Sequence changes in a minibinder against a Brachyspira methyltransferase

The target is 5-methyltetrahydrofolate-homocysteine methyltransferase from Brachyspira, possibly a single domain of it, with the sequence: MPEINHKNHEHHINKPPFYGRKVFEFNKQIEKEAFDMINKIRLFRVGFGYSAKNQDMEKYNEMIKTKVEPKYEEMKKNIIENNLLEPVMIYGFYKTVTENDKLYIYDVDYNTNELKNEKIELPLERMENEPYNSIVDFFDKDEDTIGFTLVSLGEKYHKFLKSLYDNNDYKEYYFYNAIGIHIIENYVDILQSHMDNLLNLKNNGKRKHVGCRYSFGYKALSNMYGNKIIFDKLKPEEFNVILTESYMMEPELSTCAIVSFCEDAYYFAN

The starting design is a 71-residue minibinder: MSLTKQEFIRLFIRLLSFSDDPDETLRIFARLFLEYFGEENFDNFVKSFGDSPDDDIREILEEARREYKRN

Modelled complex:
Amino acid sequence: MPEINHKNHEHHINKPPFYGRKVFEFNKQIEKEAFDMINKIRLFRVGFGYSAKNQDMEKYNEMIKTKVEPKYEEMKKNIIENNLLEPVMIYGFYKTVTENDKLYIYDVDYNTNELKNEKIELPLERMENEPYNSIVDFFDKDEDTIGFTLVSLGEKYHKFLKSLYDNNDYKEYYFYNAIGIHIIENYVDILQSHMDNLLNLKNNGKRKHVGCRYSFGYKALSNMYGNKIIFDKLKPEEFNVILTESYMMEPELSTCAIVSFCEDAYYFAN
Amino acid sequence: MSLTKQEFIRLFIRLLSFSDDPDETLRIFARLFLEYFGEENFDNFVKSFGDSPDDDIREILEEARREYKRN
Repeated sequence: MPEINHKNHEHHINKPPFYGRKVFEFNKQIEKEAFDMINKIRLFRVGFGYSAKNQDMEKYNEMIKTKVEPKYEEMKKNIIENNLLEPVMIYGFYKTVTENDKLYIYDVDYNTNELKNEKIELPLERMENEPYNSIVDFFDKDEDTIGFTLVSLGEKYHKFLKSLYDNNDYKEYYFYNAIGIHIIENYVDILQSHMDNLLNLKNNGKRKHVGCRYSFGYKALSNMYGNKIIFDKLKPEEFNVILTESYMMEPELSTCAIVSFCEDAYYFAN
Repeated sequence: MSLTKQEFIRLFIRLLSFSDDPDETLRIFARLFLEYFGEENFDNFVKSFGDSPDDDIREILEEARREYKRN
């Protein structure tokens, strides 16, 4: 390893009201919020693929209004009225310490939420080029709190998507999958806001949340093994969310992430 | 480990949902789909989008197929 010349970011956050995992209670109001949070313009242009490129904007807007939006509203109605979403929403707070440029997470008793002395490294790579970015830098060296989130849209939606695929309804499979991606992102945003509130953190208006959340297998976190650590802590198998041998998640529309509550945290890529 | 057809489509939908250039992402998808899963599977996928002349997704996929066959 080359000598690391960087600075850790120090910050003060309120200690969490508990350590360990908690299941976030889903209800139809949360579902309504998640749908209300959908950016329809982005969903239609990017997710569904209805590009405005090289088109008369009046003709494009008419197509969106008469074809795309009614189709979306039909799909939304189907999802809601047939209760296709049975989400699993789990989060947790865990105590950290940094030793030798590595982040360690203390164990918590699954049943009692008592903090244990045992700890495990969360692998957070350091970039090899200046400025040698690492997510480790977004945690106080002496003591901090890391957030874990896991959300799944559930087995019912997975089975619904699978039925579309198995019947060669690929357009419907595509559209419902895109809607699912937007909804799951909104559920994670709701969880992150809830965690911010539990820590008495107030954003400065520049970002949706105080800190940043990071998923393993993307950009700054290439090592999928981190998903195993999240699963060991959150135990989502209780709700039939599993981690495969390649550290991918099932059901299909499931995601997990770590959260730094550091105001100075930022997104970066290798 | 190779991707199944469904896994490939699933990955593509995620990539498309956050793409800065969705038309180009669709063209790449079509080329790779044809290369790895063949024209019959591609036909079945494209048919699900119907015959509407206003369906931009189908048109992009069909143009990419024509381009793939020329090369």

The site centres on a helical stretch of the target bearing Tyr165, Tyr170, Lys171, Tyr173, Tyr174, Asn177, Ala178 and Ile181. Around it lie the target's Arg42, Val46, Glu185, Met248 and Glu252. The binder meets this surface mainly with helices 1 and 3 and the loop after helix 3. All structures and effects described here are computed rather than measured. Each variant is built on, and compared with, the best design so far, called the current lead. Mutations always refer to the binder.

1. Gln6Pro and Ile9Val both alter helix 1, where Gln6 lies against the target's Tyr165 and makes a backbone hydrogen bond with it, and Ile9 rests on the target's Tyr173. In terms of predicted binding, the pair is a large step backward from the starting design. No reliable placement emerges, so new contacts cannot be read. Shortening Ile9 may weaken its packing, but the two mutations are not separated here.

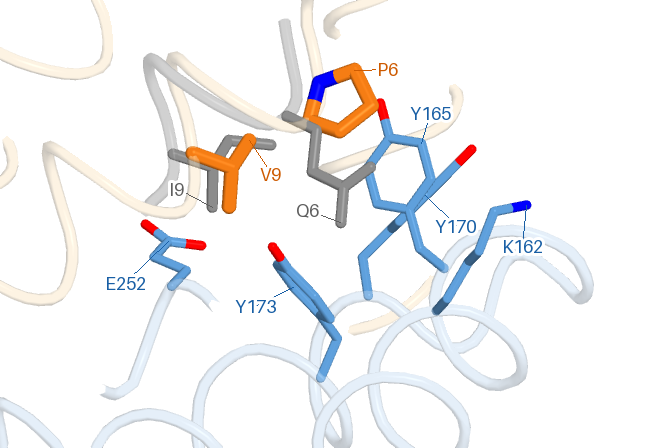
Gln6Pro and Ile9Val near target Tyr165, Tyr170 and Tyr173, with old side chains in gray, new ones in orange and target residues in blue. In every panel, a dashed line is a polar contact in that particular model; a bond that most other predictions lack is treated as absent in the text.

2. Gln6Pro is now paired with Arg10Thr, which replaces a helix 1 arginine lying against the target's Glu252. Together they raise predicted affinity, and the variant becomes the current lead. Pro6 keeps the contact with target Tyr165, while Thr10 hydrogen-bonds to target Tyr173, Asn177 and Glu252. A short hydroxyl side chain may suit this polar cluster better than a long, flexible one, though neither mutation is isolated. Proline at position 6 is evidently tolerable, which casts suspicion on Ile9Val in the first variant.

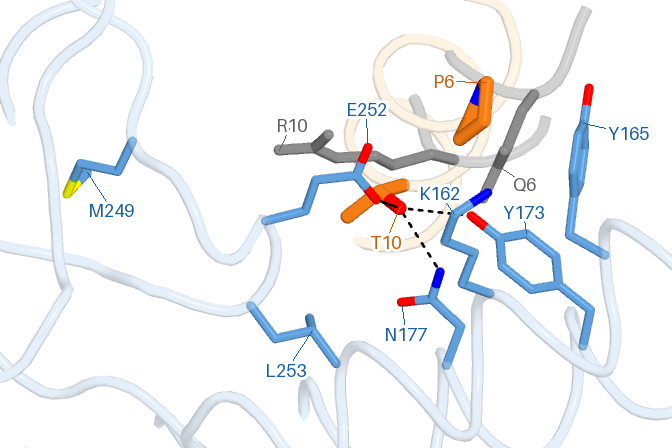
Arg10Thr and Gln6Pro with target Tyr165, Tyr173, Asn177 and Glu252.

3. Asn41Phe changes a helix 3 residue that has no lasting contact with the target. Predicted affinity after the mutation stands far above that of the current lead, and Phe41 is carried forward. The new ring packs against the target's Tyr165 and Tyr170. The likely reason is that it covers aromatic surface that the small, polar asparagine leaves unused.

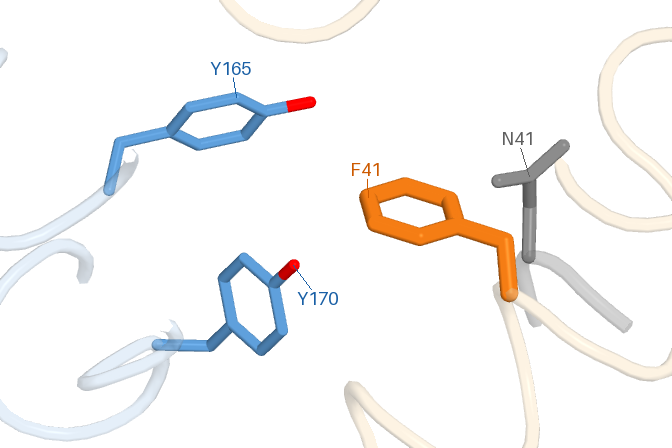
Asn41Phe with target Tyr165 and Tyr170.

4. Lys5Gly, Ser17Leu and Ser48Ala come together. In helix 1, Lys5 leans on target Tyr165 and Ser17 makes a backbone hydrogen bond with target Arg42; in helix 3, Ser48 touches target Tyr170 and bonds to the backbone of target Lys171. The combination is predicted to strengthen the interaction, and all three enter the current lead. Leu17 keeps the backbone bond and adds packing against target Ile181, His182 and Glu185. Gly5 hardly reaches the target, and Ala48 retains only the Tyr170 contact. The leucine's added nonpolar surface is a plausible source of the gain, but it is never tested alone.

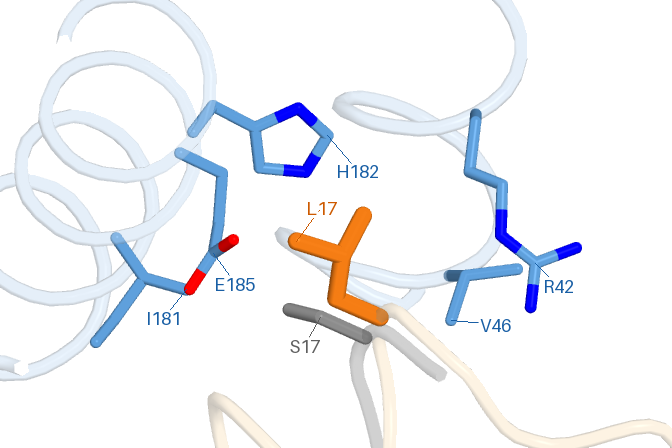
Ser17Leu with target Arg42, Ile181, His182 and Glu185.

5. Leu3Tyr changes a loop residue resting on target Met248, and Ile9Met changes one that now sits against target Tyr173 and Tyr174. This variant is predicted to bind more loosely than the current lead and is set aside. Both new side chains keep the same partners, so the contacts offer little explanation. Flexible methionine may fit the tyrosines less snugly than branched isoleucine.

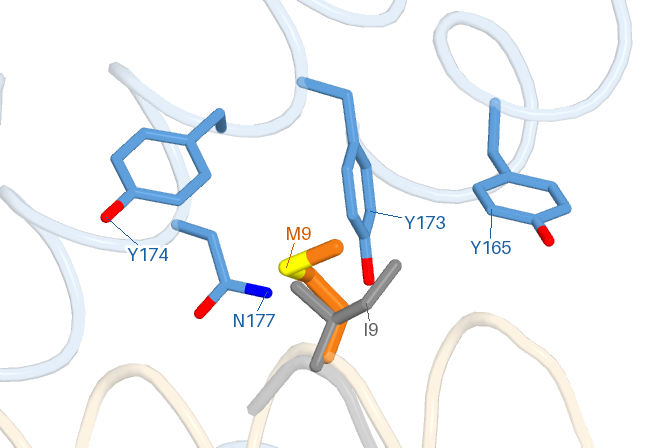
Ile9Met with target Tyr165, Tyr173, Tyr174 and Asn177.

6. Phe45Pro and Ala48Ser fall in helix 3, where both original residues contact target Tyr170 and Phe45 also reaches target Tyr174. For predicted binding, the pair is a major setback, and the complex cannot be modelled with confidence. Earlier leads carry Ser48, so the proline is the likelier cause. It removes an aromatic ring and, lacking an amide hydrogen, probably disrupts the helix.

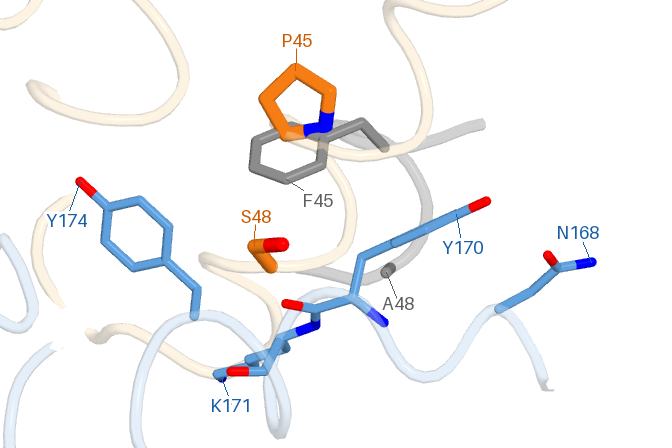
Ala48Ser and Phe45Pro, laid onto the earlier design's pose, with target Asn168, Tyr170, Lys171 and Tyr174.

7. Pro6Phe enlarges a residue that touches target Tyr165 and Glu252. It leaves predicted affinity essentially unchanged, and Pro6 is retained. The phenylalanine keeps both partners and extends to target His158, Leu161, Lys162 and Tyr173, while binder Leu3 loses target Met248. Gains and losses may cancel; in any case, more contact does not guarantee a better design.

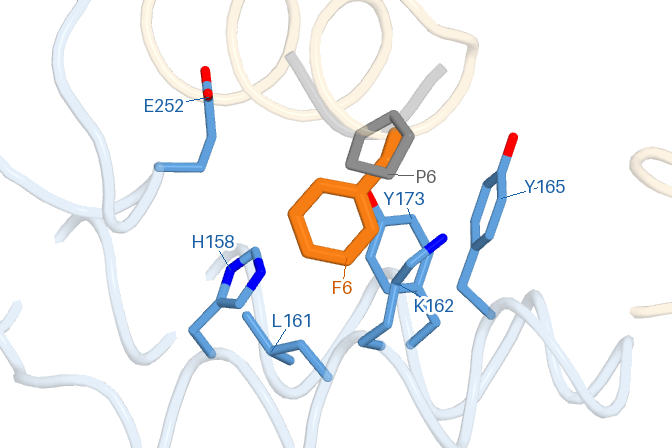
Pro6Phe with target His158, Leu161, Lys162, Tyr165, Tyr173 and Glu252.

8. Glu7Asn removes a helix 1 carboxylate that lies against target Glu252 and close to the like charge of target Glu250. Computed affinity after this mutation stands far below that of the current lead, so Glu7 stays. Asn7 only grazes Glu252, and binder Leu3 again leaves target Met248. Relieving repulsion would ordinarily help, and the contacts do not account for so large a loss. Asparagine's weaker preference for helices may contribute.

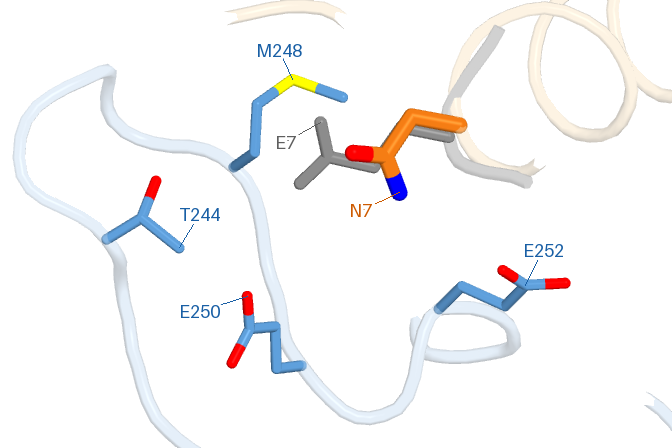
Glu7Asn with target Thr244, Met248, Glu250 and Glu252.

9. Phe37Val alters a helix 2 residue with no persistent target contact, while Asp56Ser alters a loop residue hydrogen-bonded to target Ser51. The pair is predicted to weaken the interaction greatly and is dropped. Ser56 still bonds to the target backbone, at Gly49 and Ser51, and Val37 remains off the interface. The contacts thus explain little, although the large ring at position 37 may support the binder's own fold.

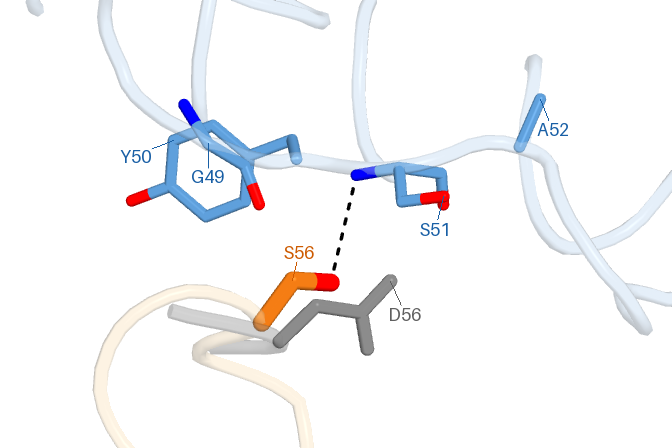
Asp56Ser with target Gly49, Tyr50, Ser51 and Ala52.

10. Ile13Asn changes a helix 1 residue seated among target Tyr174, Asn177, Ala178 and Ile181. The prediction is for looser binding than the current lead, which keeps Ile13. Asn13 stays in place and even hydrogen-bonds to Tyr174 and Asn177. Those bonds probably fail to repay the cost of taking an amide out of water and into a largely nonpolar patch.

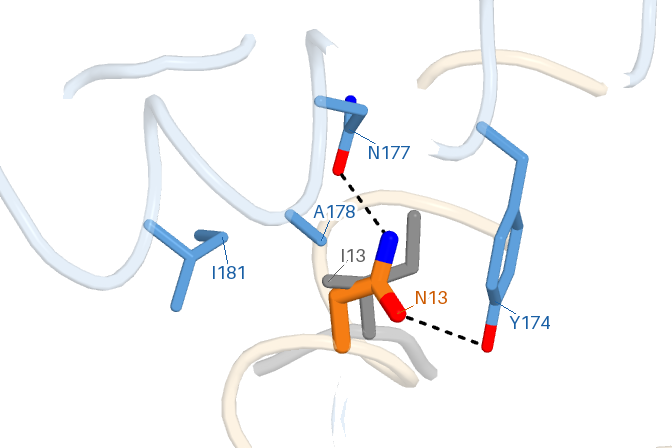
Ile13Asn with target Tyr174, Asn177, Ala178 and Ile181.

11. Phe18Leu replaces a helix 1 ring that rests on target Glu185. In terms of predicted binding, it is neither a gain nor a loss, and it is not adopted. Leu18 gives up that contact and merely brushes target Arg42, suggesting that the ring contributes little.

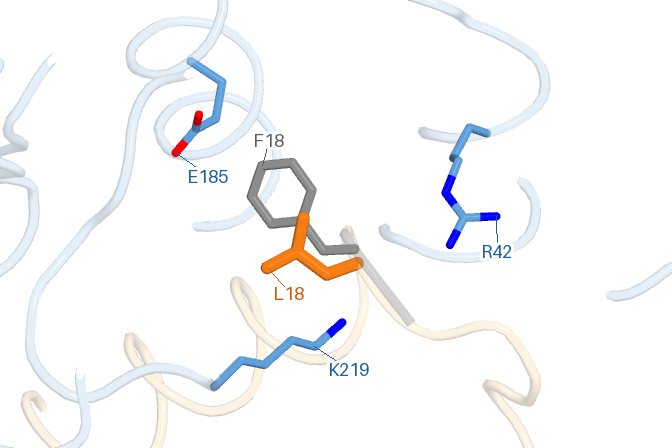
Phe18Leu with target Arg42, Glu185 and Lys219.

12. Pro6Glu, Ile9Val and Asp56Gln change residues that contact, respectively, target Tyr165 and Glu252, target Tyr173 and Tyr174, and target Ser51. The set sharply lowers predicted affinity and is discarded. Glu6 forms a salt bridge with target Lys162 but also approaches the like charge of target Asp166. Val9 keeps both tyrosines, Gln56 loses the bonds to Ser51, and binder Phe41 slips off target Tyr170. Several of these changes could contribute to the loss.

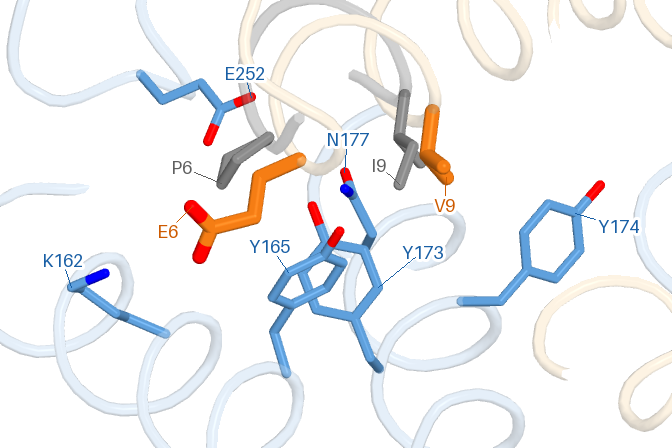
Pro6Glu and Ile9Val with target Lys162, Tyr165, Tyr173, Tyr174 and Glu252.

13. Leu3Phe and Pro6Lys are combined with Asp54Glu. Leu3 touches target Met248, Pro6 touches target Tyr165 and Glu252, and the loop residue Asp54 lies on target Met63 and pairs with target Lys67. Predicted affinity stands about level with that of the current lead, which is unchanged. All these contacts survive, with Lys6 adding target Tyr173 and Glu54 adding target Tyr50. The positions appear tolerant, although opposing effects could be hidden.

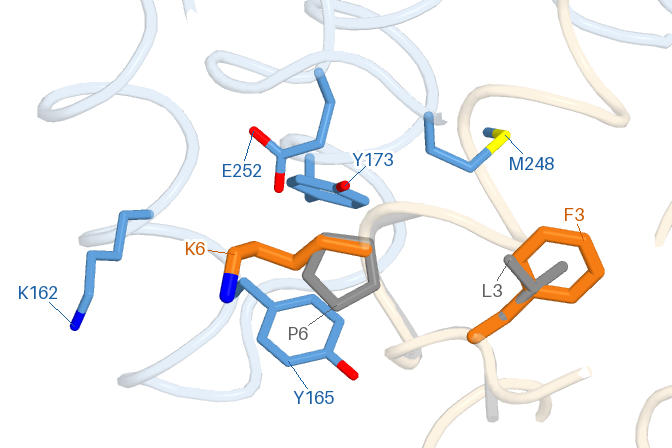
Pro6Lys and Leu3Phe with target Lys162, Tyr165, Tyr173, Met248 and Glu252.

14. Glu7Phe removes the glutamate beside target Glu250 and Glu252, and Ile13Val shortens the residue seated between target Tyr174 and Ile181. The pair is expected to weaken the interaction and is not kept. Phe7 contacts target Met248 instead, while Val13 retains the isoleucine's partners, perhaps filling the space less completely. Either could be responsible, since both positions also fare worse when changed singly to asparagine.

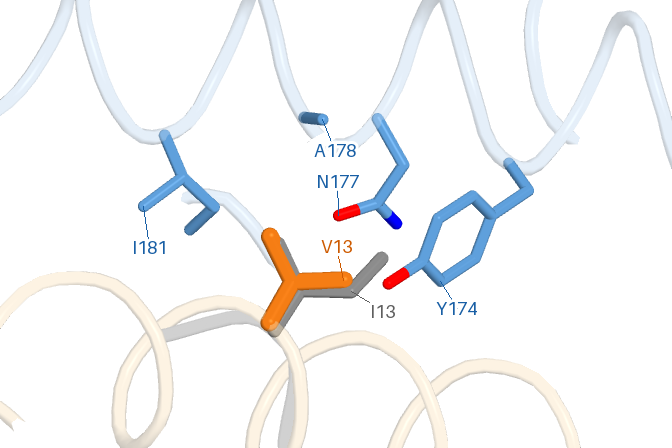
Ile13Val with target Tyr174, Asn177, Ala178 and Ile181.

15. Ala48Gly removes a helix 3 methyl group lying on target Tyr170. The variant is predicted to be practically indistinguishable from the current lead, and Ala48 remains. Gly48 loses Tyr170 and scarcely meets target Lys171, so this small contact seems dispensable.

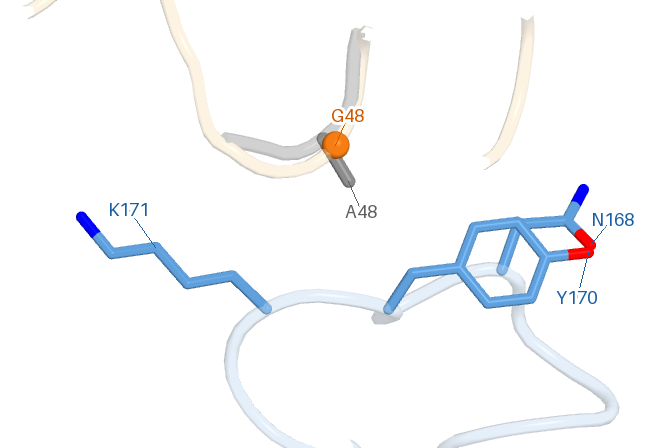
Ala48Gly with target Asn168, Tyr170 and Lys171.

16. Asn44Arg changes a helix 3 residue that only skims target Tyr170, and Asp56Ser again replaces the aspartate bonded to target Ser51. In terms of predicted binding, the pair improves on the current lead and takes its place. Arg44 remains marginal, whereas Ser56 bonds to the backbone of target Phe48 and packs against target Tyr50 and Phe175. A small, neutral residue may settle more readily among these rings, though the credit cannot be divided. The result also points to Phe37Val as the likelier liability in variant 9.

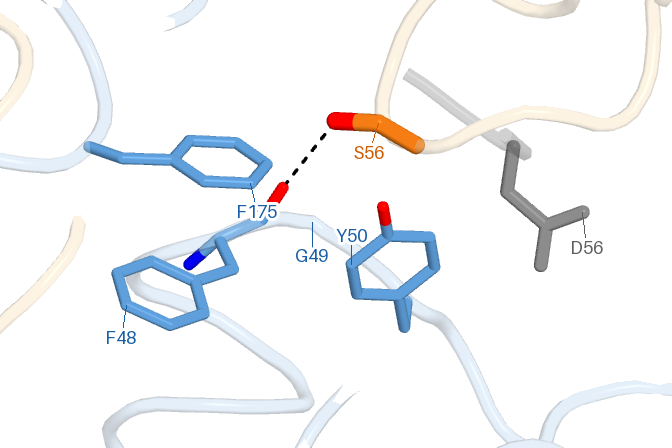
Asp56Ser, with the old binder laid onto the new pose, beside target Phe48, Gly49, Tyr50 and Phe175.

17. Ile9Val is combined with Phe18His and Pro53Ala. Ile9 rests on target Tyr173 and Tyr174, Phe18 rests on target Glu185, and the loop residue Pro53 has no regular partner. The set lowers predicted affinity and is not carried forward. Val9 keeps both tyrosines, His18 makes only glancing contacts, Ala53 stays off the interface, and binder Ile57 loses target Tyr174. Every variant containing Val9 fares worse, which suggests that isoleucine fits best, although the mutation never appears alone.

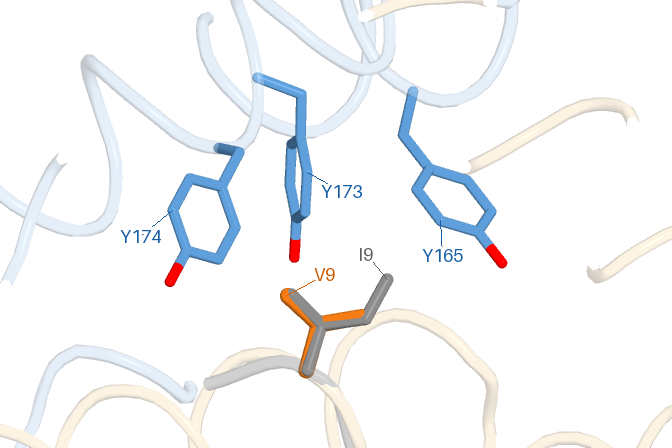
Ile9Val with target Tyr165, Tyr173 and Tyr174.

The best design overall is variant 16, carrying Lys5Gly, Gln6Pro, Arg10Thr, Ser17Leu, Asn41Phe, Asn44Arg, Ser48Ala and Asp56Ser. Its interface is modelled with confidence, and it is predicted to bind far better than the starting design. Its sequence is: MSLTGPEFITLFIRLLLFSDDPDETLRIFARLFLEYFGEEFFDRFVKAFGDSPDDSIREILEEARREYKRN

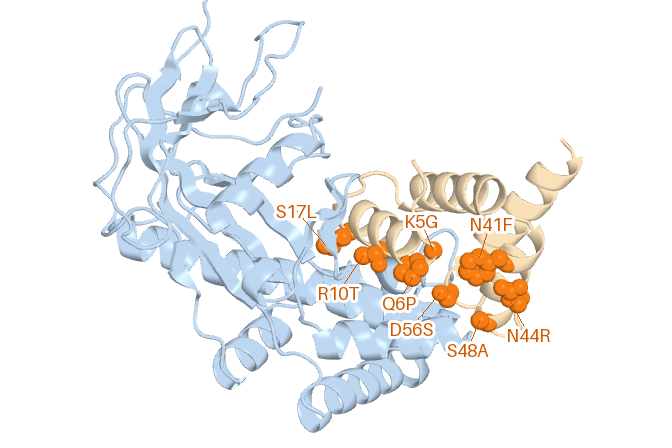
The final complex, with the target in pale blue, the binder in pale orange and side chains that differ from the start as orange spheres.

The predictions favor a binder that covers the target's tyrosine-rich helical surface with well-fitted nonpolar side chains. The clearest gain comes from an aromatic ring at binder position 41, against target Tyr165 and Tyr170, alongside binder Phe45 and Phe49. On helix 1, they favor isoleucine at position 9 against target Tyr173 and Tyr174, and at position 13 beside target Ala178 and Ile181. Binder Leu17, reaching target Ile181 and His182, and the small hydroxyl residues Thr10 and Ser56 are also favored, though each is supported only in combination. Binder positions 6, 18 and 48 allow some latitude.

The predictions argue against asparagine at binder position 13, and against asparagine at position 7 despite the target's nearby negative charge. With less certainty, they also disfavor valine or methionine at position 9, proline at position 45, and shrinking binder Phe37, even though it lies outside the interface.